User: What surface does this nanobody cover on its target, the UPF0311 protein E6G85_21560 from Alphaproteobacteria?

Target sequence: MAVRPRAAQCGPTETMNQVRKTASSDTPMPEIKTEFLFTLALELEVSNLGNMPYGTRRVGRFVAGSFDGPKVKGMVLPGGACWMLLRSDDVLEIEARITLETDDKQQIHMSWKAFRHGPKEVIDRLNRSEIVDAETYYFRATPYFETSSGKYSWMNRICSIATGSRTAGKRTFDVFQVL

Starting nanobody: EVQLLESGGGLVQAGDSLRLSCAASGRTSGIQVMGWFRQAPGKEREFVAAINWEYGPTYYADSVKGRFTISRDNAKNTVYLQMNSLKPEDTAIYYCAASEIYTENIERIAKRFAYWGQGTQVTVSS

Folding the sequences together gives this model.
């Protein structure tokens, strides 16, 4: 007699994708939790290199900046830049690298990739330097940090996300640690 | 390789209007900003107005806000300065300028102009 162990199983095993959908309707979905790290404010000078086969290349040189948060704050050191590509589908791709100097003189390298896009009328208002509600367009970044500082070594071990905006002639990012 | 040619200067009475034009030629595809400066006799050259070449945001010196308007005609590669309610203090040589560098900080943008026209005289008599 082969007694099939009844795993008290309520039904057939679902695929990973199917299980996720079932979990969202029958059980609470997990949430990504975040904690605010700092606000980064950057000033840049932009050169337009023109149309490439794959989009419009712009290069930004960061000429000033600061960051301020509950666990870390300071200034942006010179020499950082961003490489912007305006794609044929009107997505602005951004890759950037800067060096942060904390108020206690520790150095942190920060790099990010970002996307900016939105409805044409909203992006046109941004390009005209109008005040635009940041919730009406998409501007998101994925920062990465590295440092040899003992005090800030925890930054080597985190994933981060950021929301970008334009304020008073500056590029602003609100940066969050993923918990 | 950018060449700038101003026109429209002249002698006018206080309270009159005048429109300056600046046509850009040569390698204009790299221009990010065009603007106007002026130099009165015995004074240093000062910023008047600038316009973002592609998107159109405008910037003005405080002394001309509300009286002067900068604009651009994309089809003609031309920037204009409409000067209304002219005062004797507006008497100067007006220079067109261009930059291949854009920044949103007005103080920095004024330092980045690399191309200059020959200038056009504006004289406002009382």
């Amino acid at each position: 007699m082969a007694v099939r162990p009844r795993a008290a199983q309520c039904g057939p095993t679902e695929t990973m994708n199917q299980v996720r959908k079932t979990a969202s309707s029958d059980t609470p979905m997990p949430e990504i939790k975040t904690e605010f790290l700092f606000t980064l404010a950057l000033e840049l000078e932009v050169s337009n290199l023109g149309n490439m086969p794959y989009g419009t290349r712009r290069v930004g040189r960061f000429v000033a900046g600061s960051f301020d948060g509950p666990k870390v704050k300071g200034m942006v050191l010179p020499g950082g830049a961003c490489w912007m590509l305006l794609r044929s589908d009107d997505v602005l791709e951004i890759e950037a690298r800067i060096t942060l100097e904390t108020d206690d003189k520790q150095q942190i390298h920060m790099s990010w990739k970002a996307f900016r896009h939105g409805p044409k009328e909203v992006i046109d208002r941004l390009n005209r330097s109008e005040i635009v509600d940041a919730e009406t367009y998409y501007f998101r970044a994925t920062p990465y940090f590295e440092t040899s500082s003992g005090k800030y070594s925890w930054m080597n071990r985190i994933c981060s996300i950021a929301t970008g905006s334009r304020t008073a002639g500056k590029r602003t990012f609100d940066v969050f640690q993923v918990l | 390789e950018v060449q700038l040619l101003e026109s429209g200067g002249g002698l006018v009475q206080a309270g009159d209007s005048l429109r300056l034009s600046c046509a850009a030629s040569g390698r204009t595809s790299g221009i990010q900003v065009m603007g106007w400066f002026r130099q009165a006799p015995g004074k240093e050259r000062e910023f008047v107005a600038a316009i973002n070449w592609e998107y159109g945001p405008t910037y003005y010196a405080d002394s001309v806000k509300g009286r002067f308007t900068i604009s651009r005609d994309n089809a003609k590669n031309t920037v204009y300065l409409q000067m209304n309610s002219l005062k004797p203090e507006d008497t100067a040589i007006y220079y067109c300028a261009a930059s291949e560098i854009y920044t949103e900080n007005i103080e920095r943008i004024a330092k980045r102009f690399a191309y200059w026209g020959q200038g056009t005289q504006v004289t406002v008599s009382s």

Reply: It covers the target's strand from Glu43 to Asn48, nearby Arg58 and Val63, and patches around Asn127 to Ser129 and Arg166 to Arg171, mainly using its CDR2 and CDR3 loops. Numbering runs sequentially along each chain, without an antibody scheme. All structures and binding effects here are computed, and none has been tested experimentally.

User: The first step is T103Q. The binder's Thr103, in CDR3, hydrogen-bonds to the backbone of target Leu44 and rests against Glu45. Does predicted binding go down?

Reply: Yes, it goes down, so Thr103 stays. The model cannot place this variant reliably. Glutamine is probably too long to reproduce threonine's close approach to the strand.

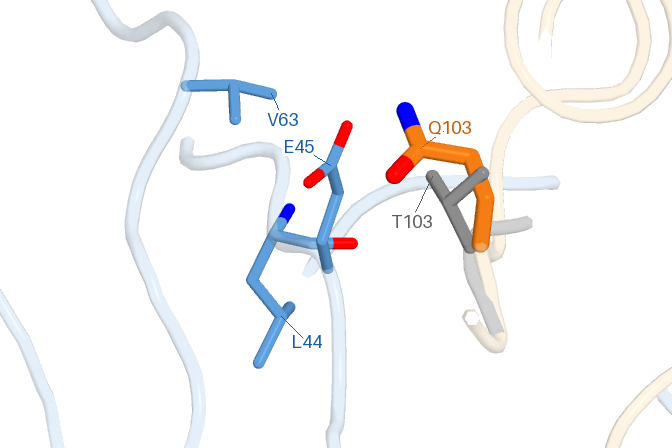
T103Q beside target Leu44, Glu45 and Val63, with the old side chain gray, the new one orange and target residues blue. Only one of the repeated predictions is pictured each time, with dashes for its possible hydrogen bonds; the description keeps to bonds found in a majority of the models.

User: The binder's Ala110, in CDR3, has no consistent target contact. Following A110V, how does it compare with the parent sequence?

Reply: It is predicted to bind better, and A110V joins the parent sequence. Valine makes no consistent contact either, so contacts don't explain the gain. Its extra bulk might help support the loop.

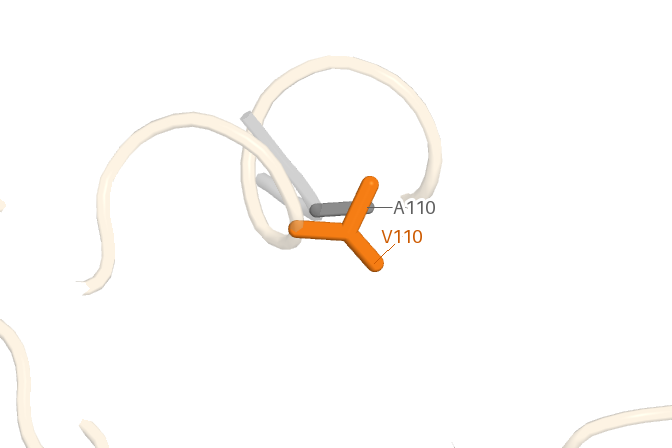
A110V, with no target residue close enough to draw.

User: The binder's Arg112, in CDR3, lies against target Glu45 and forms a salt bridge with it, but is also near the like-charged Arg61. What's the verdict on R112E?

Reply: Unfavorable: much weaker predicted binding, with no dependable bound structure. Arg112 stays. Losing the bridge and bringing a negative charge toward Glu45 probably outweighs any attraction to Arg61.

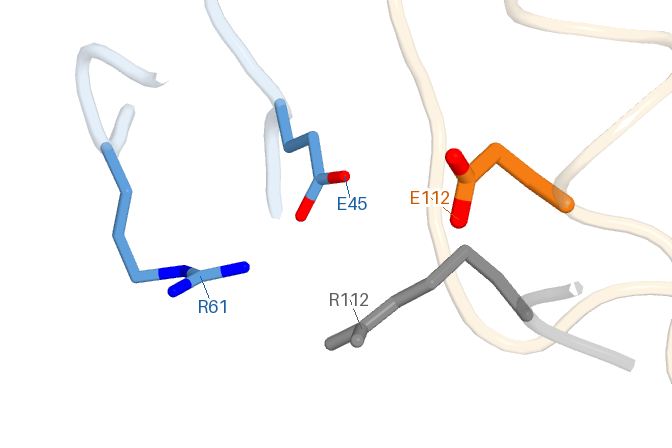
R112E with target Glu45 and Arg61.

User: The binder's Glu54, in CDR2, forms a salt bridge with target Arg58. After E54V, does modeled binding drop?

Reply: Yes, it drops, and the edit is set aside. Valine has no lasting contact with the target. It cannot pair with arginine's positive charge, which likely accounts for the loss.

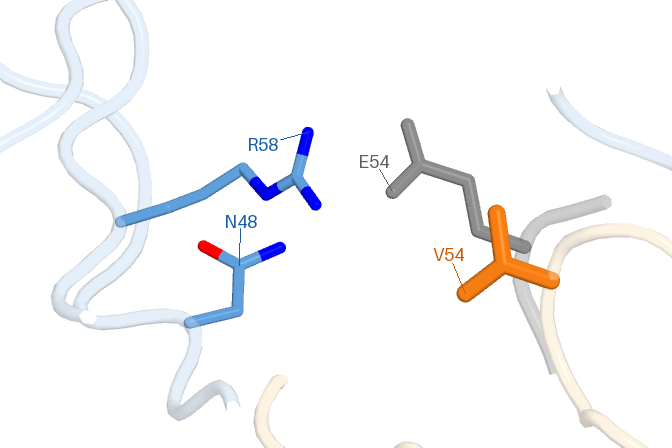
E54V with target Asn48 and Arg58.

User: Next door, the binder's Tyr55 hydrogen-bonds to target Arg58 and leans on both Arg58 and Asn127. How does Y55N compare with the parent sequence?

Reply: It is predicted to bind far worse, so Tyr55 stays. Its position on the target becomes uncertain. Asparagine can form hydrogen bonds, but probably lacks the reach and broad ring needed to span those residues.

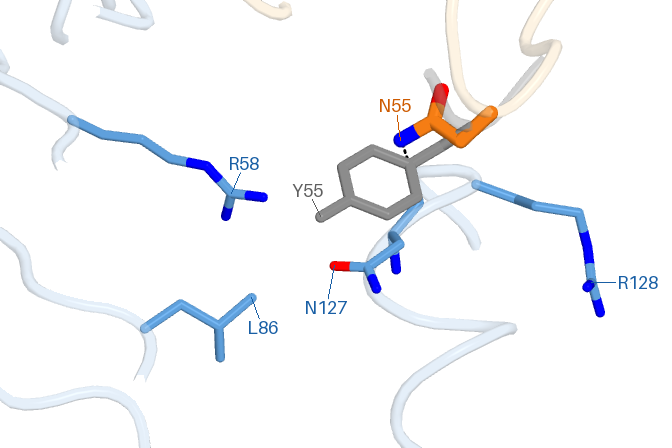
Y55N with target Arg58, Leu86, Asn127 and Arg128.

User: The binder's Pro57, also in CDR2, sits against target Arg128. What's the verdict on P57S?

Reply: Indifferent: no real change in predicted binding, and the parent sequence keeps proline. Serine touches Arg128 too, suggesting that this contact doesn't require proline's rigid ring.

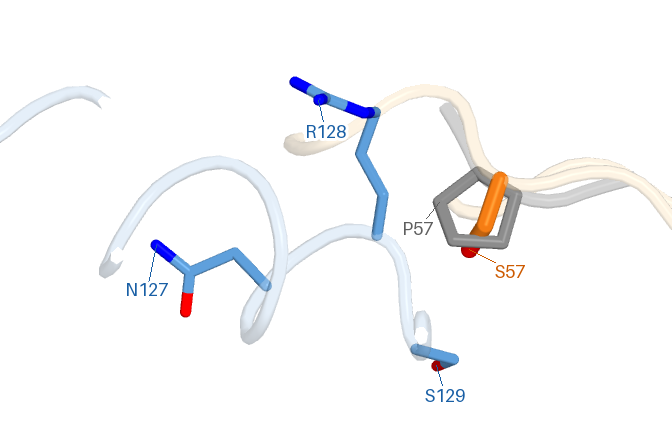
P57S with target Asn127, Arg128 and Ser129.

User: Back to the binder's Arg112, which bridges to target Glu45 near Arg61. Does R112A lower predicted binding?

Reply: Yes, sharply, and it is dropped. No trustworthy complex emerges. Alanine adds no negative charge, so repulsion alone cannot explain both results here. Losing arginine's pairing and close contact with Glu45 is the likely common cause.

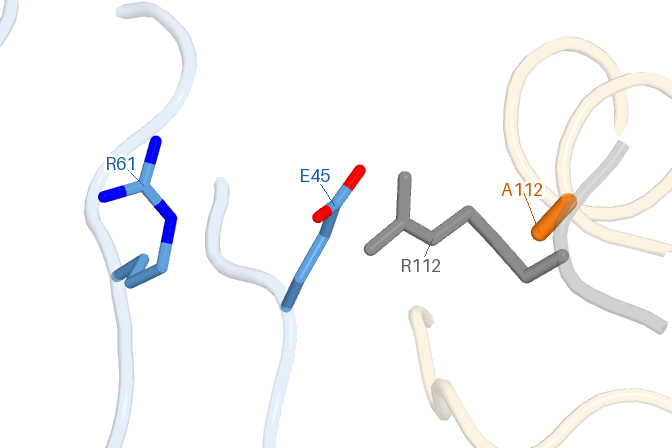
R112A with target Glu45 and Arg61.

User: P57L gives the binder a leucine where proline meets target Arg128. How does that compare with the parent sequence?

Reply: It is expected to bind far worse and is not kept. The model finds no convincing placement. Since serine is tolerated, leucine's greasy bulk may fit poorly against this polar patch.

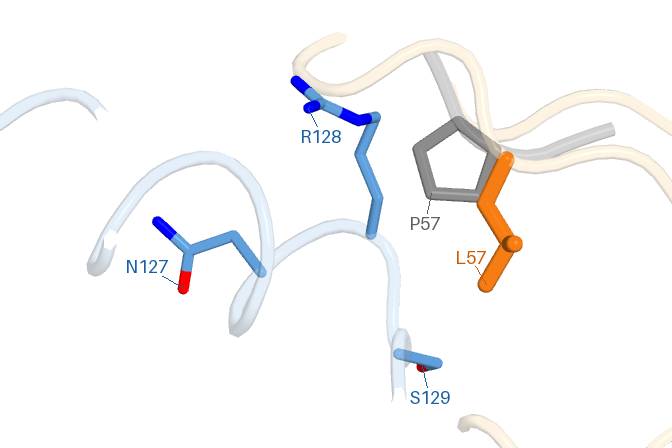
P57L with target Asn127, Arg128 and Ser129.

User: What's the verdict on Y55D, replacing the binder's tyrosine that touches target Asn127 and hydrogen-bonds to Arg58?

Reply: Unfavorable: much weaker predicted binding, again without a reliable complex, so tyrosine remains. A negative charge might seem to suit Arg58, but aspartate is as short as asparagine. Both results suggest that tyrosine's size and shape matter.

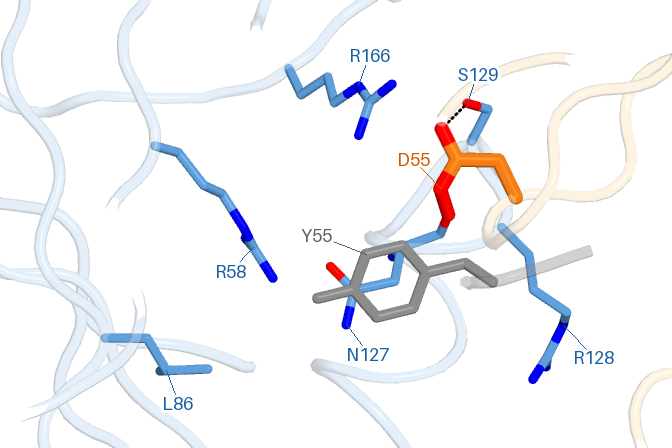
Y55D with target Arg58, Asn127, Arg128 and neighboring residues.

User: The binder's Tyr59, in CDR2, only grazes target Ser129. After Y59S, does computed binding go down?

Reply: Yes, a long way, and Tyr59 stays. The variant cannot be positioned with confidence. Such a slight contact doesn't explain the loss, though the ring may brace the binder's own loops.

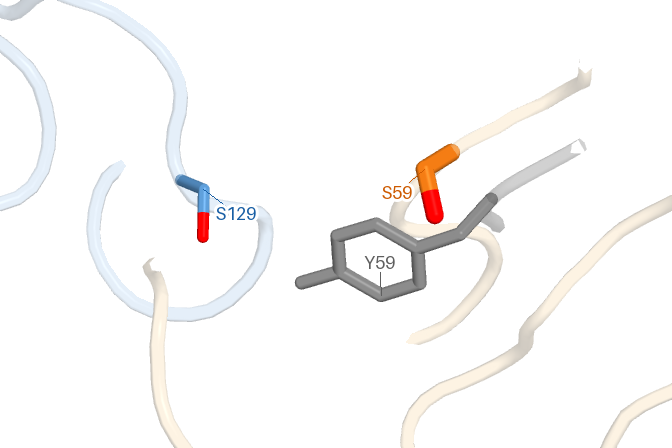
Y59S with target Ser129.

User: The binder's Glu104, in CDR3, hydrogen-bonds to target Ser129, forms a salt bridge with Arg166 and touches Gly169. Following E104Y, how does the binder compare?

Reply: It is predicted to bind far worse than the parent sequence, which keeps Glu104. No well-defined complex results. Tyrosine removes the negative charge that suits this basic patch, and its ring may crowd the site.

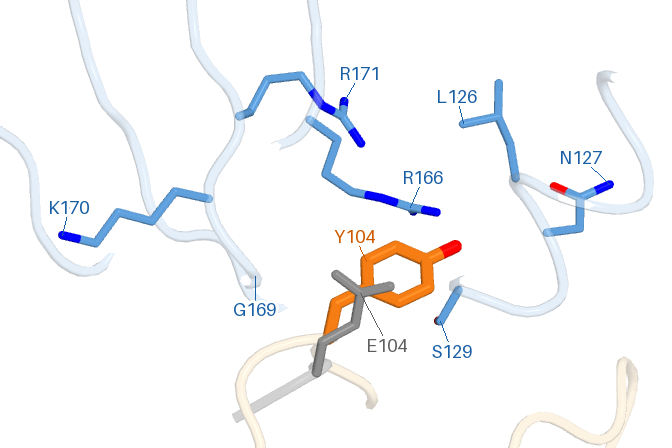
E104Y with target Ser129, Arg166, Gly169, Arg171 and their neighbors.

User: The binder's Phe113, in CDR3, makes no persistent contact with the target. What's the verdict on F113M?

Reply: Indifferent: predicted binding is about the same, and phenylalanine stays. Methionine doesn't engage the target either. As another sizable hydrophobic residue, it may fill a similar role within the binder.

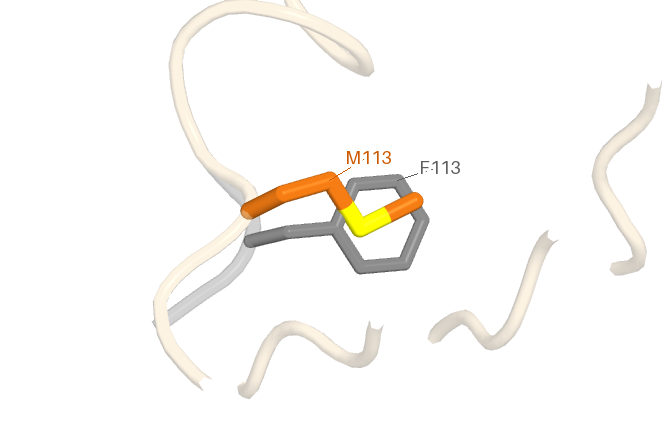
F113M, with no target residue near enough to show.

User: The binder's Tyr102, in CDR3, forms a backbone-to-backbone hydrogen bond with target Val46. Does Y102K reduce predicted binding?

Reply: Yes, greatly, so it is discarded. The bound arrangement becomes unclear. Lysine has the same backbone groups, so that bond alone doesn't explain the result. The ring may hold the loop in place, or a positive charge may be unwelcome on this arginine-rich surface.

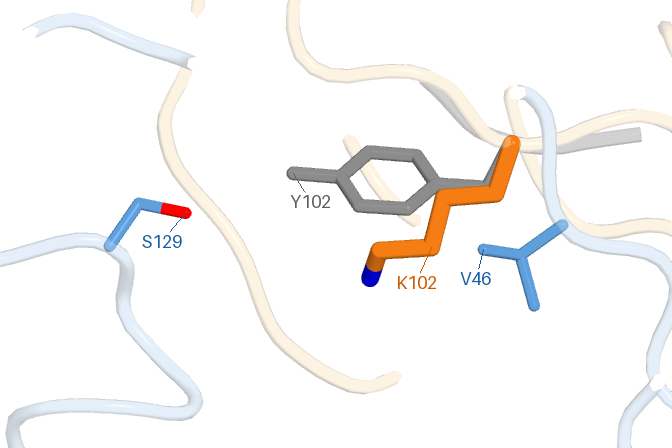
Y102K with target Val46 and Ser129.

User: P57N puts asparagine where the binder's proline rests on target Arg128. How does it compare with the parent sequence?

Reply: It is predicted to bind better, so P57N joins A110V in the parent sequence. Asn57 keeps the Arg128 contact, and the binder's Glu104 now also nestles against target Ser129. With serine neutral and leucine harmful, this position seems to suit a compact or polar residue, and asparagine may let the loops settle more closely.

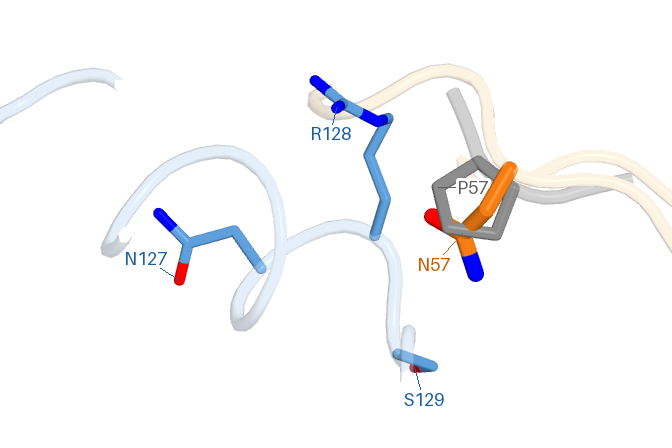
P57N with target Asn127, Arg128 and Ser129.

User: The binder's Ile109, in CDR3, has no regular contact with the target. What's the verdict on I109L?

Reply: Favorable: stronger predicted binding, and the edit is carried forward. Leucine also lacks a regular contact, so the interface offers no direct explanation. Moving the side chain's branch point may suit the loop's fold.

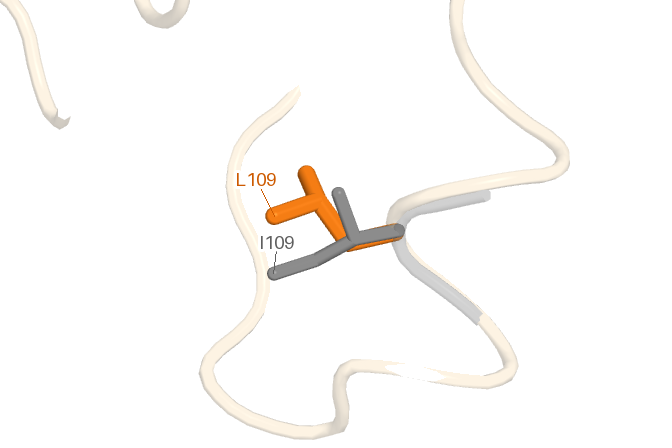
I109L, with no target residue within drawing range.

User: In this updated parent sequence, the binder's Tyr55 still hydrogen-bonds to target Arg58 and touches Asn127. Does Y55N lower predicted binding here?

Reply: Yes, steeply, and Tyr55 stays. This time the contacts can be read. Asn55 touches target Asn127 and hydrogen-bonds to its backbone, while the binder's Asn57 gains a hydrogen bond to Ser129. But the bond to Arg58 is gone. The binder's Tyr102 also loses a hydrogen bond to Ser129, and Glu104 loses its snug fit against Ser129 and a salt bridge with Arg171. The shorter side chain seems to shift the interface, costing more than the new bonds return.

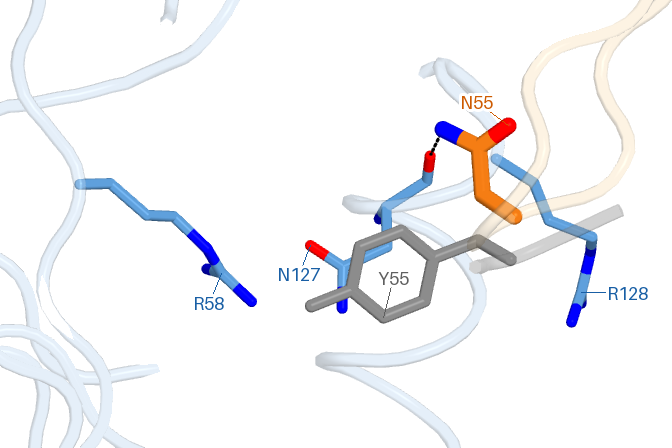
Y55N with target Arg58, Asn127 and Arg128.

User: The binder's Ser99, in CDR3, has no stable target contact. Following S99A, how does the binder compare with the parent sequence?

Reply: It is predicted to bind comparably, and serine is retained. Alanine makes no stable contact either, suggesting that the hydroxyl contributes little.

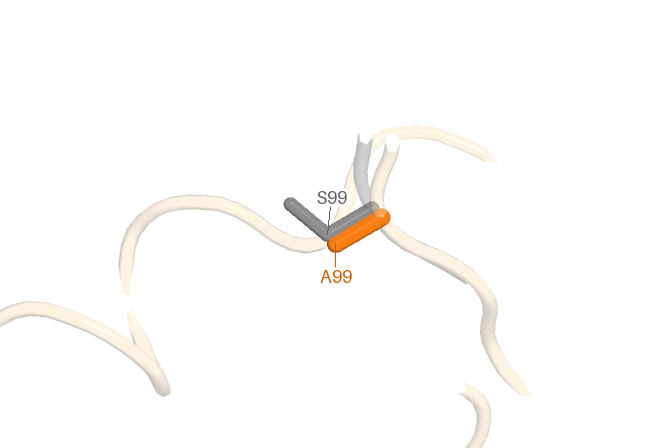
S99A, with no target residue close enough to show.

User: Which design is best overall?

Reply: The one carrying P57N/I109L/A110V. It is predicted to bind far better than the starting nanobody, although confidence in its modeled interface is only moderate.

Final sequence: EVQLLESGGGLVQAGDSLRLSCAASGRTSGIQVMGWFRQAPGKEREFVAAINWEYGNTYYADSVKGRFTISRDNAKNTVYLQMNSLKPEDTAIYYCAASEIYTENIERLVKRFAYWGQGTQVTVSS

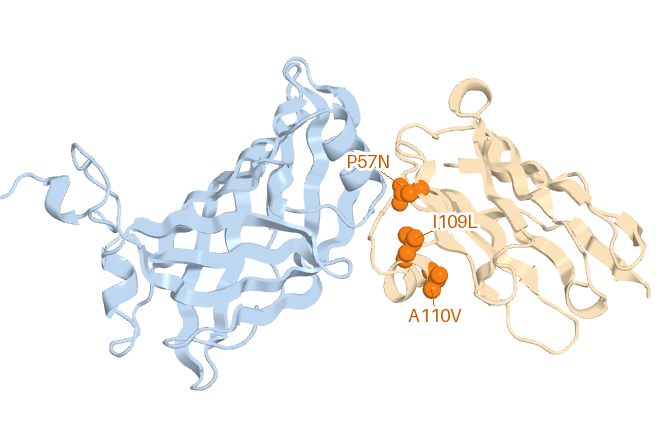
The whole final complex, with the target pale blue, the binder pale orange and the side chains that differ from the start as orange spheres.

User: So what does this target want from a binder?

Reply: The predictions favor matched charges: the binder's Arg112 against target Glu45, Glu104 against Arg166 and Arg171, and Glu54 against Arg58. They also favor a short hydrogen-bonding threonine at binder position 103, beside the Leu44 backbone, and tyrosines at 55, 59 and 102. Tyr55 spans target Arg58 and Asn127, Tyr102 bonds to Val46 and Ser129, and Tyr59 seems to act indirectly. The binder's Asn105 and Arg108 engage target Glu43, while Gln32 touches Asn48 and Ile101 touches Glu45, but no step probes their importance.

Among the residues tried, the predictions prefer asparagine at binder position 57, beside target Arg128, and leucine and valine at 109 and 110, which may shape CDR3 from within. They argue against removing or reversing the paired charges, replacing those tyrosines with non-aromatic residues, lengthening Thr103, or placing a bulky hydrophobic side chain at 57.